# A Minibinder for the Cation Tolerance Protein CutA

The target is the bacterial cation tolerance protein CutA.

Target sequence: MTDKIVVLVTASNARECARIARHLLDKRLIACANLIPQVRSLYHWKGKIADEKECLMLLKSSRELLPTLQTEIEKLHSYSVPEIIALPIIDGSPNYLNWIAECVGASKI

Starting binder sequence: SDPLRELREAEVRINQNFVDNVADVKREHAEAVAAGEVDAQDERDYEQTLRGYDRARRELLESAREEAARRLRELAAQ

This is the structural model for those sequences.
Amino acid sequence: MTDKIVVLVTASNARECARIARHLLDKRLIACANLIPQVRSLYHWKGKIADEKECLMLLKSSRELLPTLQTEIEKLHSYSVPEIIALPIIDGSPNYLNWIAECVGASKI
Amino acid sequence: SDPLRELREAEVRINQNFVDNVADVKREHAEAVAAGEVDAQDERDYEQTLRGYDRARRELLESAREEAARRLRELAAQ
């Protein structure tokens, strides 16, 4: 069983996503960020359904780092309540999962 | 613990974080402009992000103040 996770984060635009991702990479809090620009977000907001263009990013990291990831993303994010959701990686190629471990801090399980 | 002290600490943190983020975004934008890496969409994204930080600062301050007020009302009812 791997301790690796995917963290989903949305932000208002691709440039903001890239800025956040670079910061997290610099701190070795993630191994990788995949940016999916131009998602259409429909959500409840102030009694209405908002319809906005956003950027979604997929961050690869480890479960141990999730509290730190949340804190750092909240610091950098232009939303007061950003979407930060972690999903477990149930399995993957051993070489890829090992590469994630090598990229992030000293985290090993 | 002291809701007013905690509120003042949160306000300092929220405002300092705003200042730091705006400075970072402006510096990154200036570097991109100098490198010739900015198109019209990048400018709209830059402005949107700055407006987002201002809105987030206001919302976080409001939330912190509402929480402090709630705790003070609870203490006064004891």

All structures and binding effects here are computed estimates, which only experiments could confirm.

## The first helix beside target Lys75

Once N21L is made, the binder is predicted to grip the target far more loosely than the running best, here the starting design. Binder Asn21, on the first helix, hydrogen-bonds to the backbone of target Lys75. Leucine is similar in size but has no polar group to make that bond, and the mutant finds no reliable placement on the target.

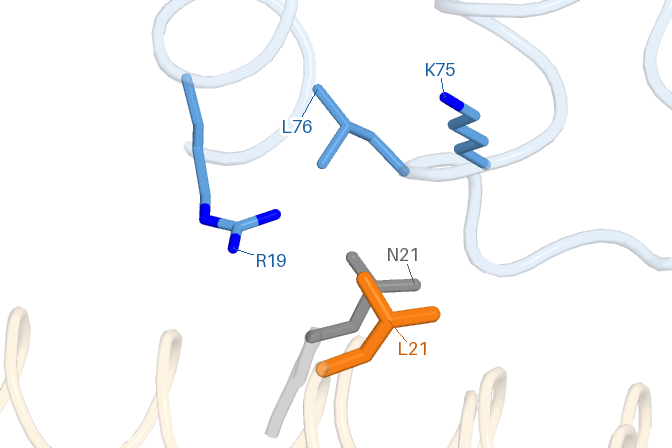
N21L near target Arg19, Lys75 and Leu76, with the old side chain gray, the new one orange and target residues blue. Here and below, any dashes link polar atoms that lie close in one sampled model; the text goes by what most predictions agree on, which may be fewer bonds.

Mutant N21A also shows greatly diminished predicted binding, and its placement is again uncertain. Alanine is too small to crowd the site, so the likely problem with both swaps is the missing amide. Asn21 stays.

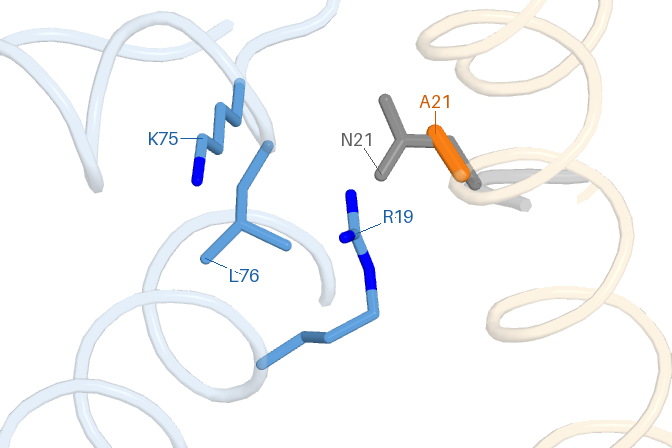
N21A near target Arg19, Lys75 and Leu76.

## Contacts spread across both helices

The binder bearing E28Q and L60A is expected to stick to the target less well than the running best. On the first helix, Glu28 forms a salt bridge with target Arg22, whereas neutral Gln28 only rests against target Arg19. On the second, Leu60 leans on target Ser80, a contact the shorter alanine does not keep. Hydrogen bonds from binder Gln48 to target Asn13 and from binder Thr49 to target Glu16 also vanish. Either swap could be responsible, and neither is kept.

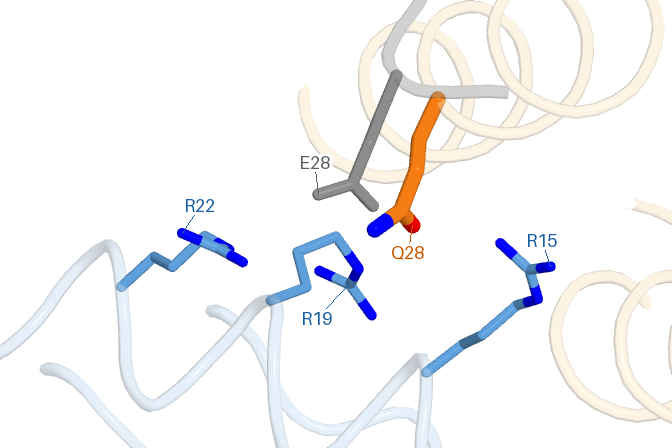
E28Q with target Arg15, Arg19 and Arg22.

If N21F and Y53Q are tested together, they should come out far behind the running best. Binder Tyr53, on the second helix, hydrogen-bonds to target Arg19 and the backbone of Leu76, and lies against target Leu76, His77 and Ser78. Glutamine gives up that broad ring, while phenylalanine removes the Asn21 amide. No dependable complex emerges, and the earlier mutants suggest that losing Asn21 could be enough.

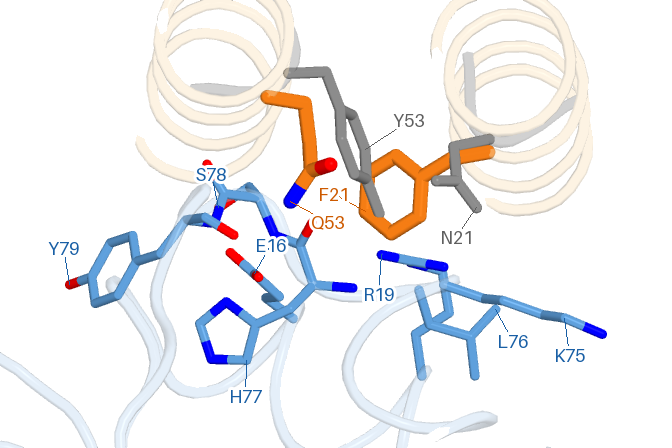
Y53Q and N21F laid onto the earlier design's pose, with target Glu16, Arg19 and Lys75 through Tyr79.

The computed effect of N17Q with E59W on binding is strongly negative. Binder Asn17 touches target Lys75 and hydrogen-bonds to its backbone, while binder Glu59 hydrogen-bonds to target Ser80. Glutamine moves the amide one carbon farther out, and tryptophan replaces a carboxylate with a bulky ring. Either might spoil a polar contact, but the mutant's position is too uncertain to tell.

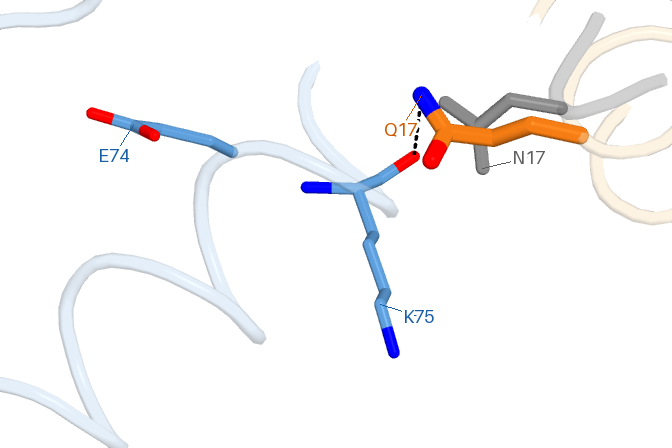
N17Q with target Glu74 and Lys75.

## The face of the second helix

Once A56F is made, the modelled grip is much looser than that of the running best. Binder Ala56 sits against Tyr79 and Ser80 in a target loop, and with phenylalanine no clear binding arrangement appears. A rigid, nonpolar ring may fit poorly among the backbone groups there.

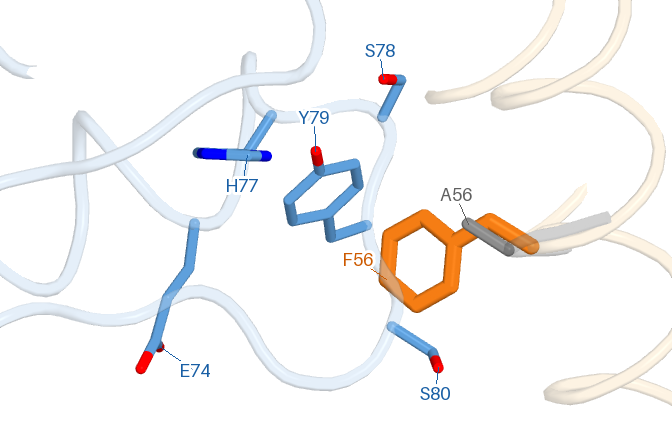
A56F with target Glu74 and His77 through Ser80.

Mutant Y53D has sharply diminished computed binding and no settled position on the target. Although aspartate might seem a natural partner for target Arg19, it lacks tyrosine's reach and the ring that covers target Leu76, His77 and Ser78. This single swap suggests that Tyr53 is an anchor in its own right.

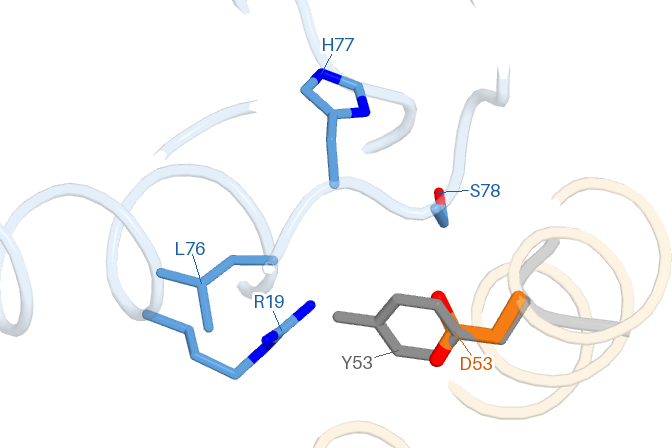
Y53D with target Arg19, Leu76, His77 and Ser78.

The binder bearing D45N and T49R is predicted to stick far worse than the running best. Binder Asp45 touches target Asn13 and makes a backbone hydrogen bond with it, and binder Thr49 hydrogen-bonds to target Asn13 and Glu16. The swaps remove a negative charge and add a long, positive side chain near target Arg15 and Arg19. Repulsion or crowding is plausible, but no trustworthy complex is available to separate the two swaps.

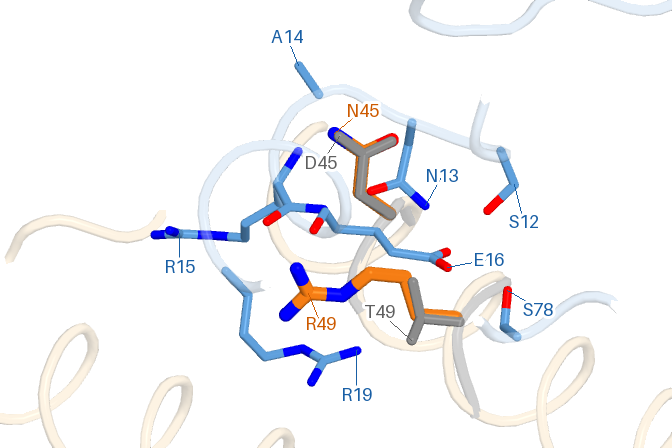
T49R and D45N laid onto the earlier design's pose, with target Ser12 through Glu16, Arg19 and Ser78.

## The loop between the binder's helices

If E37K is tested, it should come out level with the running best. Binder Glu37 only grazes target Arg15, and lysine makes no lasting contact. Binder Asp42 loses its salt bridge to that arginine, while binder Asp45 comes to touch it. The loop position seems peripheral enough to tolerate a charge reversal, and the starting design remains the running best.

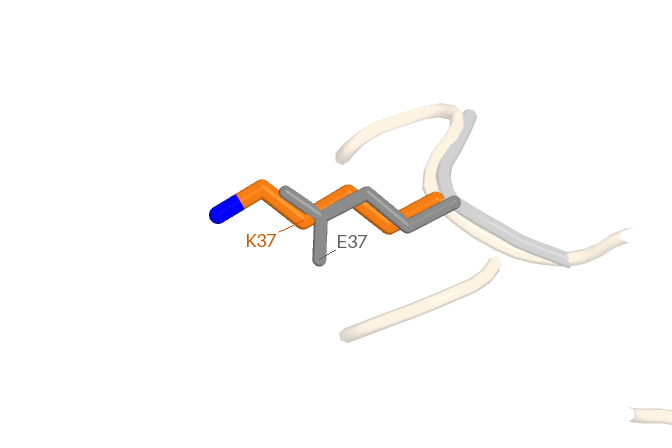
E37K, with no target residue close enough to be drawn.

## The target stretch from Glu74 to Ser80

The predicted effect of A56K on binding is positive. Binder Lys56 keeps alanine's contacts with target Tyr79 and Ser80, extends them to Ser78, and hydrogen-bonds to the backbone of target Glu74, Lys75 and His77. A target helix ends here, and helix ends typically expose carbonyl oxygens that welcome a positive donor. Lysine's slender, flexible chain probably delivers one where phenylalanine offers only bulk. A56K is carried forward into the new running best.

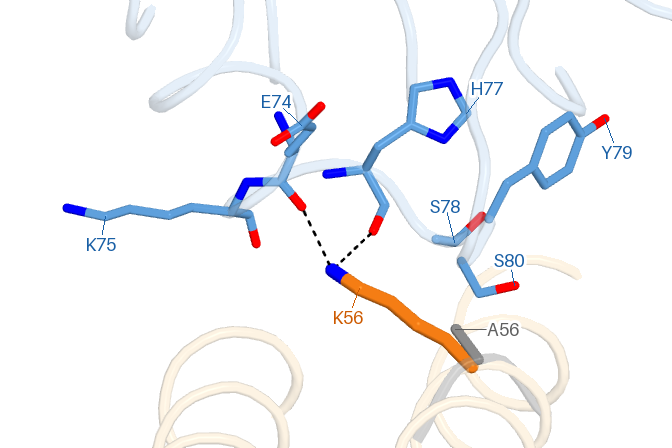
A56K with target Glu74, Lys75 and His77 through Ser80.

Once D45T and Y53H are made, the binder is expected to hold the target more loosely than the running best. Binder His53 still touches target Ser78, but lacks tyrosine's contact with His77 and its hydrogen bonds to Arg19 and Leu76, perhaps because it is shorter. Binder Thr45 touches target Asn13 and Arg15 without the former backbone hydrogen bond. Binder Gln48 also leaves target Ser12, and binder Thr49 loses its bond to target Glu16. A new salt bridge from binder Glu28 to target Arg19 evidently does not compensate, and both swaps are dropped.

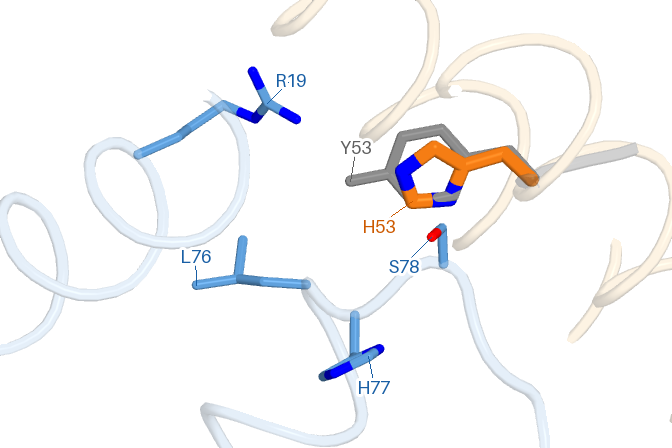
Y53H with target Arg19, Leu76, His77 and Ser78.

Mutant N17R with K56Y shows heavily diminished predicted binding. Binder Arg17 merely brushes target Glu74, giving up asparagine's bond to the Lys75 backbone. Binder Tyr56 still meets target Tyr79 and Ser80 but makes none of lysine's backbone bonds, and binder Leu60 parts from target Ser80. The result agrees with a poor fit for rings at position 56, although the swap at 17 may contribute as well.

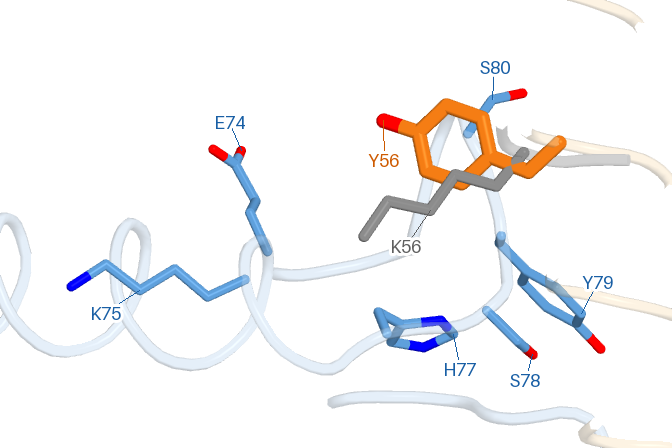
K56Y with target Glu74, Lys75 and His77 through Ser80.

## Around target Arg15 and Arg19

The binder bearing D24E and D42Q is modelled as sticking better than the running best. On the first helix, Asp24 has a salt bridge to target Arg19 and a hydrogen bond to target His23, and Glu24 holds neither steadily. On the second, Gln42 trades aspartate's salt bridge with target Arg15 for a backbone hydrogen bond. Binder His29 now lies against that arginine and hydrogen-bonds to it. The rearrangement around Arg15 may outweigh the lost salt bridges, but neither swap can be credited alone. Both join the running best.

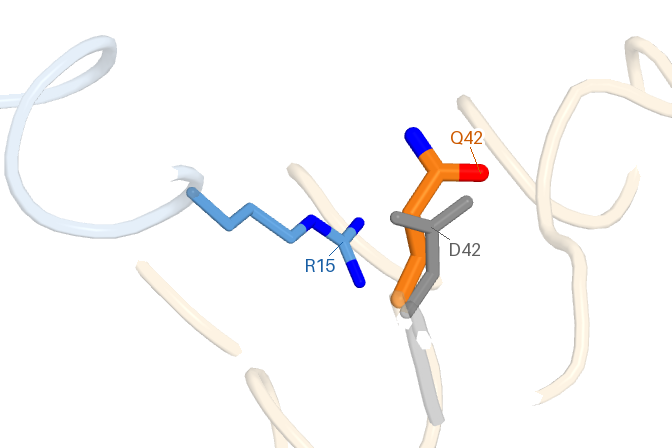
D42Q with target Arg15.

If A32Q is tested, it should finish about even with the running best. Binder Ala32, on the first helix, hardly reaches target Arg15, whereas glutamine hydrogen-bonds to it. However, binder His29 and Gln42 lose their own bonds to that arginine. Elsewhere, binder Asn21 bonds to target Arg19, and binder Glu24 engages target Arg19 and His23. The gains and losses appear to cancel, and Ala32 stays.

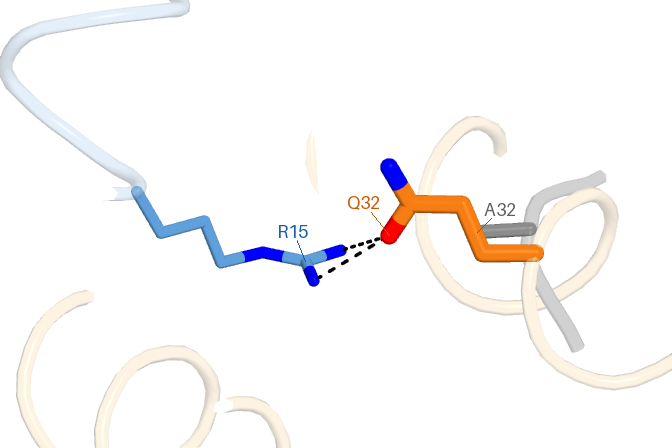
A32Q with target Arg15.

The computed effect of D45T alone is strongly negative. Binder Thr45 still touches target Asn13, but the backbone hydrogen bond and the contact with target Arg15 are gone. Binder His29 and Gln42 also let go of Arg15, while binder Glu28 gains a salt bridge to target Arg19. Aspartate's charge may help hold Arg15 in place, and threonine's branched side chain may shift the helix against Asn13. Asp45 is retained.

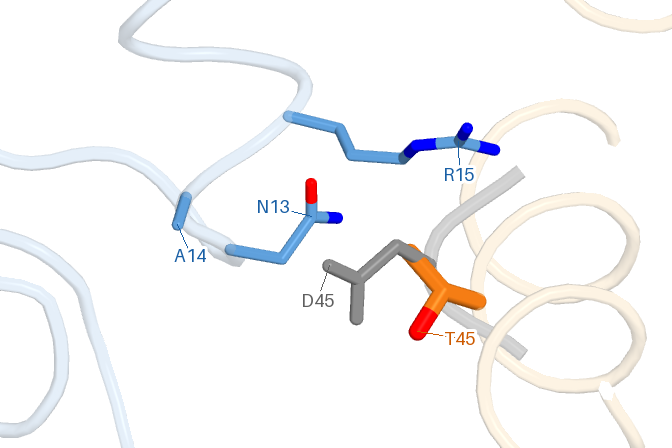
D45T with target Asn13, Ala14 and Arg15.

Once V25M is made, the predicted grip is about as tight as that of the running best. Valine and methionine at this position on the binder's first helix both rest against target Arg19, so either nonpolar shape seems adequate. Binder Asn21 gains a bond to target Arg19, and binder Glu24 engages target Arg19 and His23. The contacts do not explain why these additions bring no clear benefit, and Val25 stays.

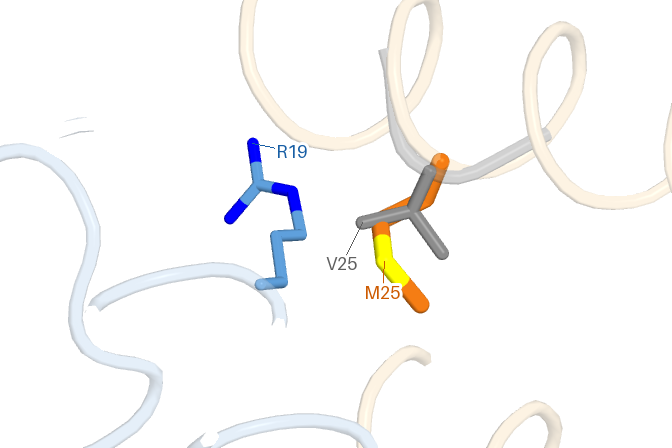
V25M with target Arg19.

## The interface as a whole

The best design overall carries D24E, D42Q and A56K. It is predicted to bind far better than the starting design, with a confidently modelled interface.

Final binder sequence: SDPLRELREAEVRINQNFVDNVAEVKREHAEAVAAGEVDAQQERDYEQTLRGYDRKRRELLESAREEAARRLRELAAQ

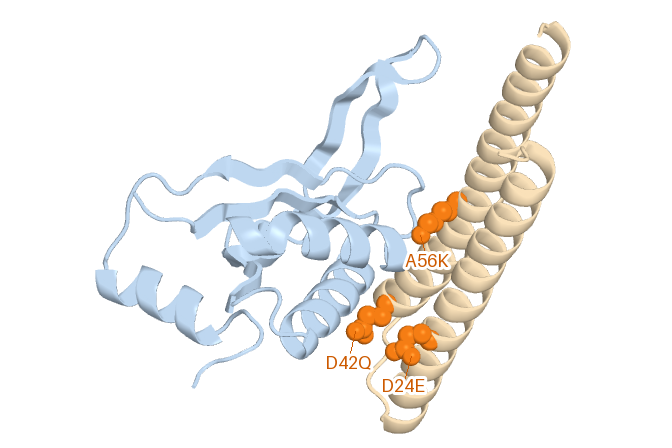
The whole final complex, with the target pale blue, the binder pale orange and side chains that differ from the start as orange spheres.

The predictions favor a binder that satisfies the exposed backbone from target Glu74 to His77. That means a short amide at binder position 21, a tyrosine at 53 that also spans target Arg19 and Ser78, and a flexible, positive lysine at 56. Binder Asn17 bonds to the same stretch, and Glu59 and Leu60 meet target Ser80, though these are changed only in paired swaps.

Around target Asn13, Arg15 and Glu16, the predictions favor aspartate at binder position 45, supported by the polar His29, Gln48 and Thr49, with Gln42 and Glu24 adopted as a pair. Positions 25, 32 and 37 tolerate the swaps tried. The models argue against nonpolar residues at 21, shorter replacements for Tyr53, aromatic rings at 56 and threonine at 45. Extra salt bridges to the target's arginines do not by themselves improve predicted binding, and well-placed hydrogen bonds to its backbone appear to matter more.